Q: The target is a YcfA-like protein from Enterobacterales: MESGELIKRLQDAGWQIRGGKKTNDGSHITLCKPGIRKIITLPHPRKELSKGMLRQAQQIAGIKLI

The starting design is an 88-residue minibinder: SSAENLQLARNLLLKIEDYLTFIEQLKEKSPKARNRLDKLAAKLRSVGNLIINKVNSGKFSKKVAKEVLKMLDSIMDSAYEEQDKEYQ

Structure prediction before any mutation:
């Protein structure tokens, strides 16, 4: 799964990109969701995210990714 | 400009806070990696101190910001390696 696809799925589930857009020349972004204490960070852009990243995003967001 | 440089520094400090939060979340699920993750968190805090010191001395610049981003990317790559070991 590309990082762009994961970001889109998370945004569709109500997650928002936080603070990183203006400095996203770096390779990591953070998403948050109101009412959820945990955050999701991932490398972007990336052609293939690891299964560990997808599993953690799935567990935190409660969405099926793998 | 001075205002642009301060905003860059602020944005990098906010990134560091988010990365520290990610490491704490990973430590909860990765007891075997805790010591290595604590070392990565210490590196993040050291980079935060570097930023603050450069700002306070008037030496924070776009060049410094680019070097900081490289440091943060390297630290986070190591954190993702620890995450991947736990998944396996």
């Amino acid at each position: 799964m590309e990082s762009g696809e994961l970001i889109k799925r998370l945004q569709d589930a109500g997650w928002q990109i936080r603070g990183g857009k203006k400095t996203n020349d770096g390779s990591h972004i953070t998403l948050c969701k109101p009412g959820i204490r945990k955050i999701i960070t991932l490398p972007h852009p990336r052609k293939e995210l690891s299964k560990g990243m997808l599993r953690q995003a799935q567990q935190i967001a409660g969405i099926k990714l793998i | 400009s001075s205002a642009e440089n301060l905003q860059l520094a602020r944005n990098l400090l906010l990134k560091i806070e988010d990365y520290l939060t990610f490491i704490e979340q990973l430590k909860e699920k990765s007891p075997k990696a805790r010591n290595r993750l604590d070392k990565l968190a210490a590196k993040l805090r050291s980079v935060g101190n570097l930023i603050i010191n450069k700002v306070n001395s008037g030496k924070f610049s776009k060049k410094v910001a680019k070097e900081v981003l490289k440091m943060l990317d390297s630290i986070m790559d190591s954190a993702y390696e620890e995450q991947d070991k736990e998944y396996q």

Where do they meet?

A: Binder helices 1 and 3 lie against the target's strand residues His28, Thr30 and Thr41, nearby loops bearing Arg18, Ser27 and Ile39, and a helix bearing Gly52, Met53 and Gln56. All structures and binding effects here are computed, not measured.

Q: The starting design is our first baseline. Would a variant with Asp73Glu and Gln83Ala outcompete it for the target?

A: No, it is predicted to lose. On binder helix 3, Asp73 hydrogen-bonds to target Ser27 and His28, whereas the longer glutamate only rests against His28. Alanine gives up most of Gln83's packing on target Gly52 and Gln56. Either loss could be responsible.

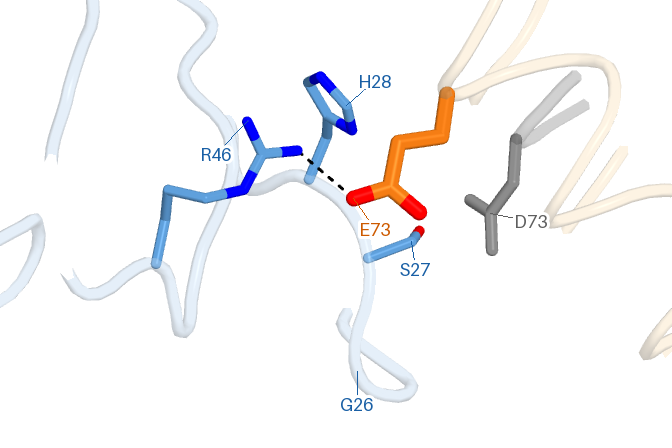
Asp73Glu beside target Ser27 and His28, with the old side chain gray, the new one orange and target residues blue. Here and below, any dashes link polar atoms that lie close in one sampled model; only those that persist from model to model count as bonds in the text.

Q: I only have budget for variants that improve binding. Does Lys15Tyr with Glu28Trp qualify?

A: It doesn't; predicted binding goes down. On helix 1, tyrosine keeps Lys15's contact with target Thr23 but loses its hydrogen bond to the target's His28 backbone. Binder Glu28 only grazes target Lys38, and tryptophan finds no lasting partner for its large ring.

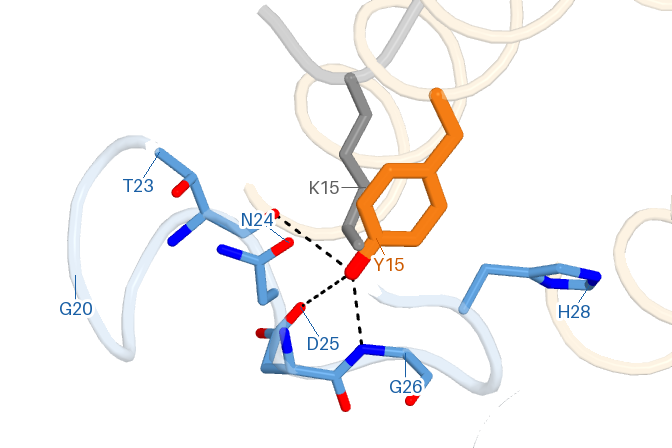
Lys15Tyr with target Thr23, Asp25 and His28.

Q: Characterise the binding outcome of Leu26Pro with Tyr87Arg.

A: Impaired binding is predicted. In the baseline, Leu26 brushes target Gln56, and Tyr87 lies against target Gly52 and Arg55. The variant cannot be placed reliably, so its contacts are unknown. Proline may disrupt helix 1, and arginine may be repelled by target Arg55.

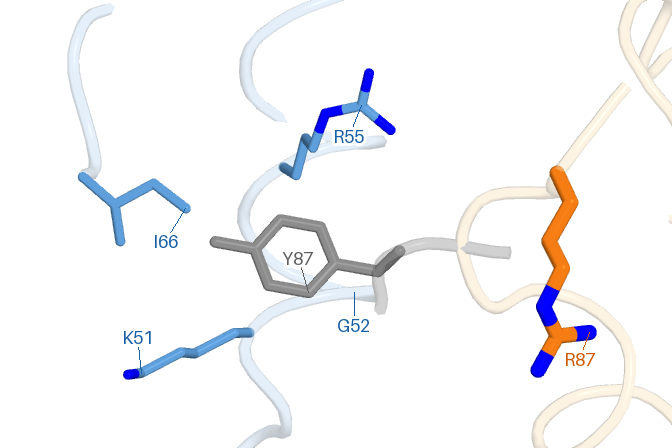
Tyr87Arg, overlaid on the baseline's pose, with target Gly52 and Arg55.

Q: Does Phe22Arg with Asp84Gly weaken or strengthen binding?

A: It weakens predicted binding greatly. Binder Phe22 rests on target Thr41, and binder Asp84 hydrogen-bonds to target Ser50, but no dependable arrangement emerges for their replacements. Arginine may be a poor substitute for a packed ring, while glycine removes the bonding side chain and could loosen helix 3.

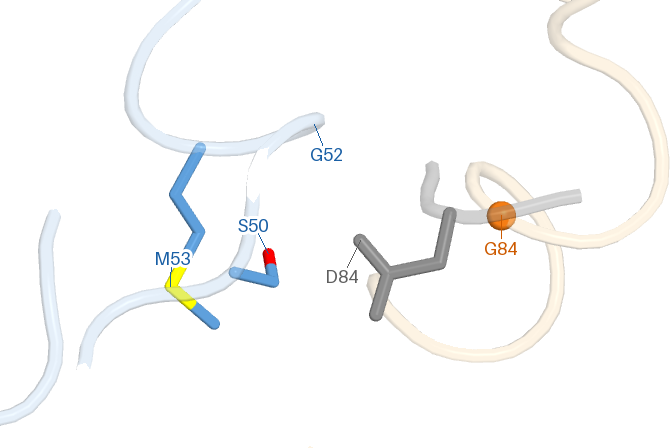
Asp84Gly, overlaid on the baseline's pose, with target Ser50, Gly52 and Met53.

Q: Do Lys15Gln and Tyr19His bring about stronger binding than the baseline's?

A: No, modelled binding weakens. Binder Lys15 and Tyr19, a helical turn apart, both contact target His28. The variant sits differently, with Gln15 hydrogen-bonding to target Thr41 and His19 to target Gln56. The original pair may help hold helix 1 in position.

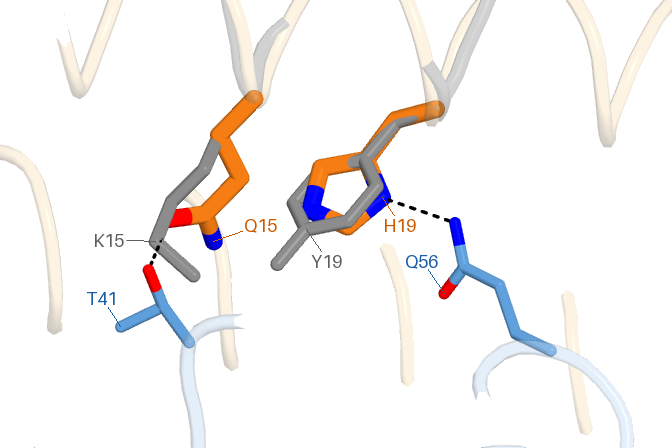
Lys15Gln and Tyr19His with target Thr41 and Gln56, the old binder overlaid on the new pose.

Q: Should Ala42Ser with Tyr80Phe be considered a gain-of-binding variant?

A: Yes, it is predicted to gain binding, and it becomes the baseline. On helix 3, phenylalanine sheds Tyr80's hydrogen bonds to target Thr41 and Leu42 but nestles among target His28, Thr41, Leu42, Pro43 and Met53. In this largely nonpolar patch, those bonds may not repay the cost of stripping water from a hydroxyl. Position 42, on binder helix 2, makes no stable contact before or after, though serine could contribute indirectly.

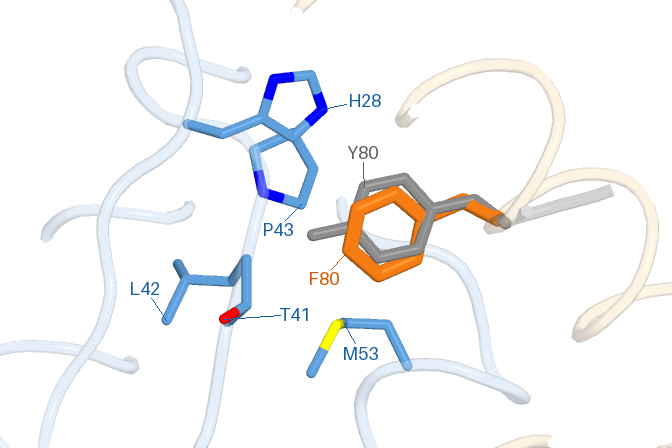
Tyr80Phe among target His28, Thr41, Leu42, Pro43 and Met53.

Q: Would Lys29Arg with Asp77Met outcompete this new baseline?

A: No, it is expected to lose. Arginine trades Lys29's proximity to the similarly charged target Lys38 for a hydrogen bond to target Gln59. Methionine, however, forfeits Asp77's hydrogen bond to target His28 and salt bridge with target Arg46, and binder Asp73 loosens its hold on target Ser27. Those losses probably dominate.

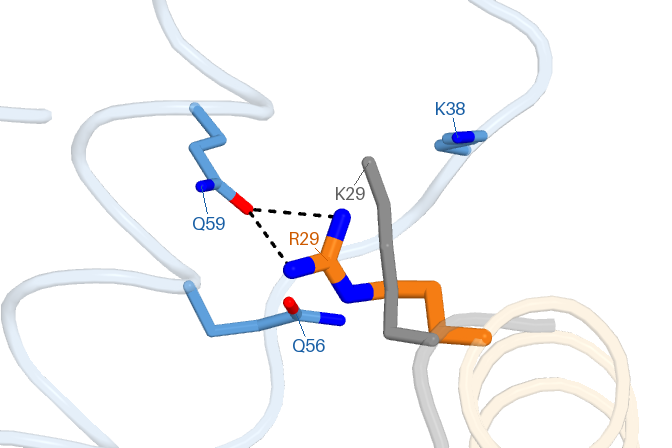
Lys29Arg with target Lys38, Gln56 and Gln59.

Q: Does Met76Ser with Asp84Lys qualify for my budget?

A: It doesn't; computed binding drops steeply. In the baseline, Met76 leans on target His28 and Asp84 bonds to target Ser50. The variant's placement is too uncertain to show new contacts. Serine may be too small to replace methionine's packing, and lysine cannot accept a hydrogen bond as aspartate does.

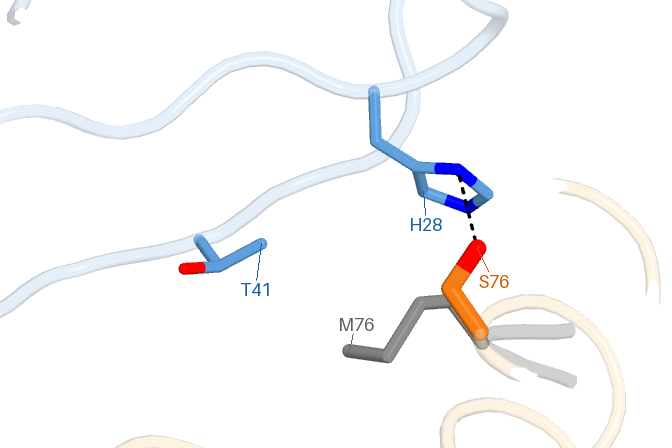
Met76Ser with target His28 and Thr41.

Q: How would you characterise Leu69Ile with Met76Phe?

A: Severely impaired binding, by prediction. Either residue at binder position 69 only skims the target loop around Gly26. At 76, phenylalanine meets target Thr41 instead of His28. Binder Phe80 loses its packing on both, and binder Tyr19 loses a hydrogen bond to the target's His28 backbone, suggesting that the rigid ring crowds its neighbours.

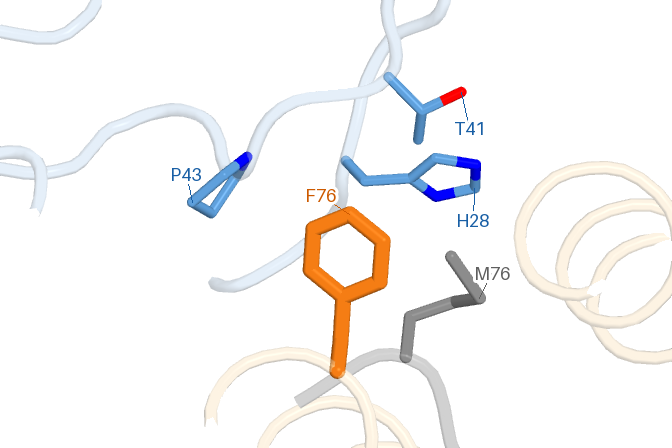
Met76Phe with target His28, Thr41 and Pro43.

Q: Do Thr21Arg and Phe22Tyr weaken or strengthen binding?

A: They strengthen predicted binding, and both join the baseline. On helix 1, Arg21 keeps threonine's contact with target Ile39 and reaches the target's Arg37 backbone with a hydrogen bond, despite nearing the positive target Arg18. Tyr22 retains phenylalanine's packing on target Ile39, Ile40 and Thr41, though not Gln56. Binder Lys15 also regains its bond to the target's His28 backbone. The added backbone bonds may explain the gain, but this step isolates neither mutation.

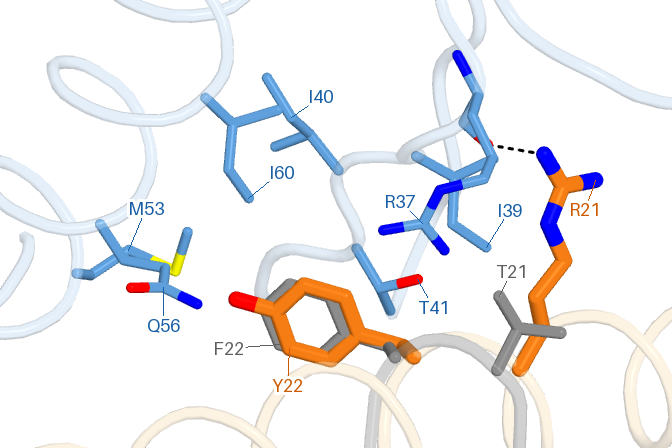
Thr21Arg and Phe22Tyr with target Arg37, Ile39, Ile40 and Thr41.

Q: Does Leu26Met with Asn53Ser bring about stronger binding than that?

A: No; predicted binding roughly matches the baseline, which stays. Methionine, like leucine, hardly reaches target Gln56, and binder position 53 on helix 2 remains out of steady contact. Changes elsewhere may cancel: binder Glu28 gains a salt bridge with target Lys38, for instance, while binder Lys29 and Tyr87 lose hydrogen bonds to target Gln59.

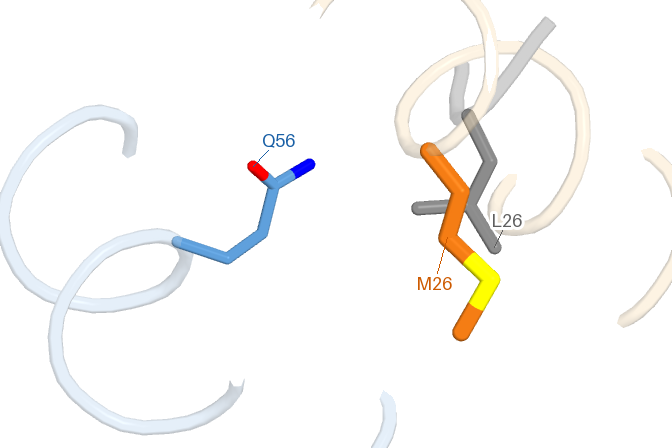
Leu26Met beside target Gln56.

Q: Should Gln25Asp with Gln83Asn count as a gain of binding?

A: No, the predicted loss is large. Binder Gln25 lies against target Lys38 and hydrogen-bonds to the target's Ile39 backbone. Aspartate instead forms a salt bridge with target Arg37, and binder Tyr22 slips off target Ile39 and Ile40. Asn83 exchanges packing on target Gln56 for hydrogen bonds to it and to target Gly52. The new polar contacts apparently cannot replace helix 1's original fit.

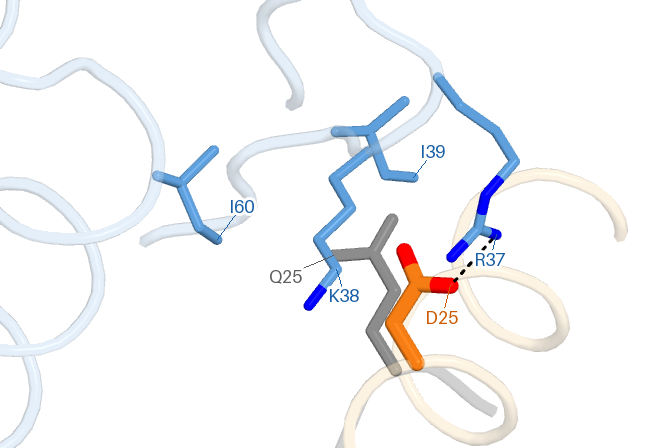
Gln25Asp with target Arg37, Lys38 and Ile39.

Q: Would Lys15Arg with Tyr19Thr outcompete the baseline?

A: No, it is predicted to lose by a wide margin. Binder Lys15 and Tyr19 both hydrogen-bond to the target's His28 backbone, and the tyrosine also covers target His28 and Thr41. Arginine turns to target Asp25, while the short threonine holds no contact. Losing both backbone bonds and the ring probably removes an anchor.

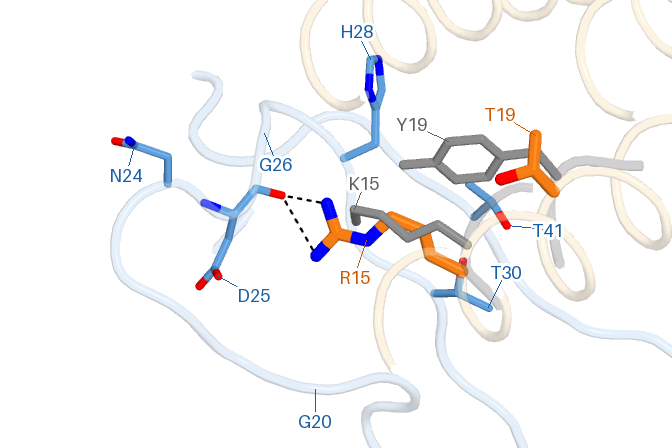
Lys15Arg and Tyr19Thr with target Asp25, His28 and Thr41.

Q: Does Leu26Arg with Tyr87Trp earn a place in my budget?

A: It doesn't; expected binding falls sharply. Binder position 26 still only grazes target Gln56. Tryptophan preserves Tyr87's packing on target Gly52 and Arg55 but loses its hydrogen bonds to target Gln56 and Gln59, so a ring alone may not suffice. Binder Lys15 also loses its bond to target His28.

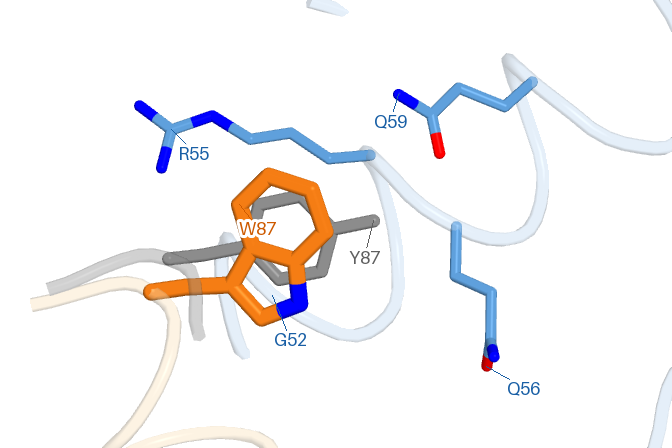
Tyr87Trp with target Gly52, Arg55, Gln56 and Gln59.

Q: Characterise the outcome of Asp18Tyr with Tyr87Arg.

A: Impaired binding, as modelled. On helix 1, tyrosine spreads over target Arg18, Gly19, Thr30 and Cys32 but sacrifices Asp18's salt bridge with that arginine. Binder Arg87 keeps none of tyrosine's hold on the target helix. Broader packing seems insufficient to offset these losses.

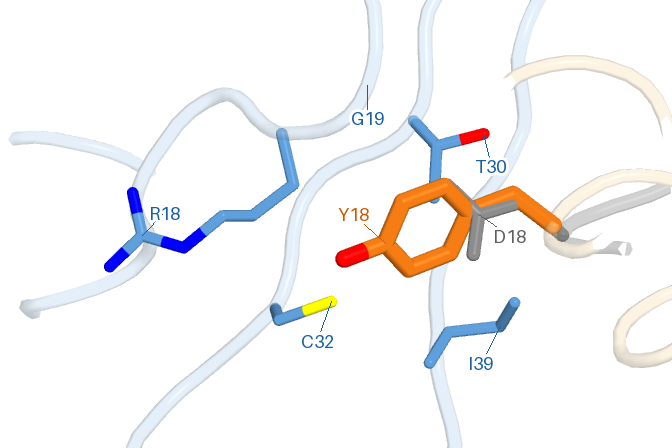
Asp18Tyr with target Arg18, Gly19, Thr30 and Cys32.

Q: Do Arg21Phe and Asp73Leu weaken or strengthen binding?

A: They weaken it in the prediction. Binder Phe21 lies along target Arg37, Lys38 and Ile39 without arginine's backbone hydrogen bond. Binder Leu73 still touches target Ser27 and His28 but cannot bond to them as aspartate does. One or both sites probably favor a polar partner.

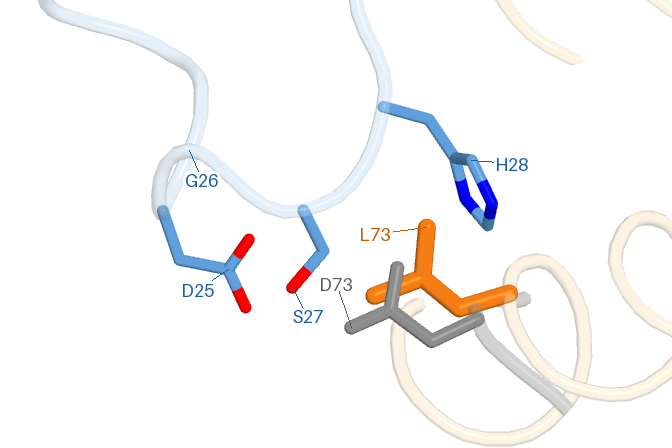
Asp73Leu with target Gly26, Ser27 and His28.

Q: Does Glu4Asp with Phe80Ile bring about stronger binding than the baseline's?

A: Yes, stronger binding is predicted, and both mutations are kept. Near the start of helix 1, Asp4 loses glutamate's salt bridge with target Lys22. Binder Ile80 only brushes target His28, Thr41 and Met53, where phenylalanine packs closely, and binder Asp73 loses its hydrogen bond to target His28. These contacts don't explain the gain, and neither mutation can be credited alone.

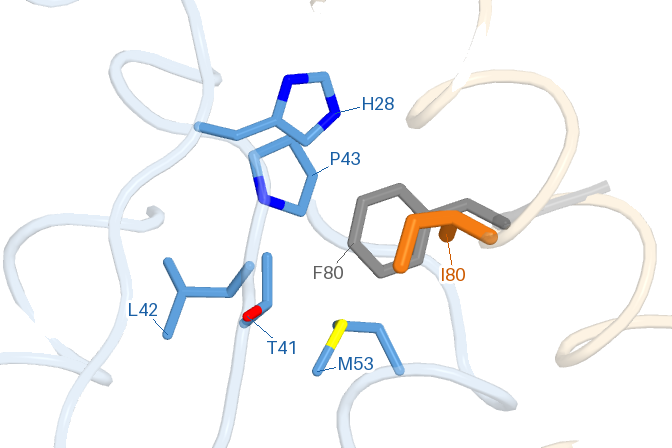
Phe80Ile among target His28, Thr41, Leu42, Pro43 and Met53.

Q: Which design is best overall?

A: The one carrying Glu4Asp, Thr21Arg, Phe22Tyr, Ala42Ser and Tyr80Ile, the last by way of phenylalanine. It is predicted to bind far better than the start, with a confidently modelled interface.

Its sequence is: SSADNLQLARNLLLKIEDYLRYIEQLKEKSPKARNRLDKLASKLRSVGNLIINKVNSGKFSKKVAKEVLKMLDSIMDSAIEEQDKEYQ

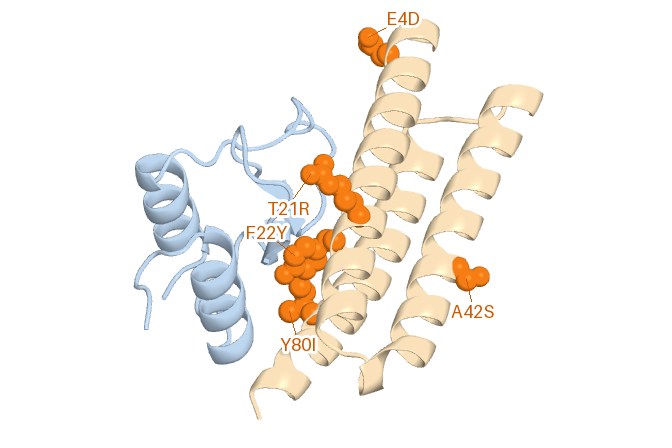
The whole final complex, with the target pale blue, the binder pale orange and side chains that differ from the start as orange spheres.

Q: What does this target want from a binder?

A: Every step pairs two mutations, so preferences at single positions are inferences. On binder helix 1, the predictions favor side chains that hydrogen-bond to the target's backbone: Lys15 and Tyr19 to target His28, Arg21 to target Arg37, and Gln25 to target Ile39. They also favor Asp18 opposite target Arg18, and an aromatic ring at 22 over target Ile39 to Thr41.

On binder helix 3, they favor aspartates at 73, 77 and 84, facing target Ser27, Arg46 and Ser50 respectively. Between these, flexible Met76 suits target His28, and position 80 appears to prefer a nonpolar side chain, which need not be aromatic. Binder Gln83 and Tyr87 hold the target helix, the tyrosine through both packing and hydrogen bonds.

The predictions disfavor variants that put proline or glycine in the contacting helices, serine or phenylalanine at 76, or arginine or tryptophan at 87. They also argue against trading the polar contacts at 15, 18, 73 and 77 for hydrophobic bulk. Even keeping the charge is no safeguard: at 15 and 73, a longer side chain loses the original hydrogen bonds.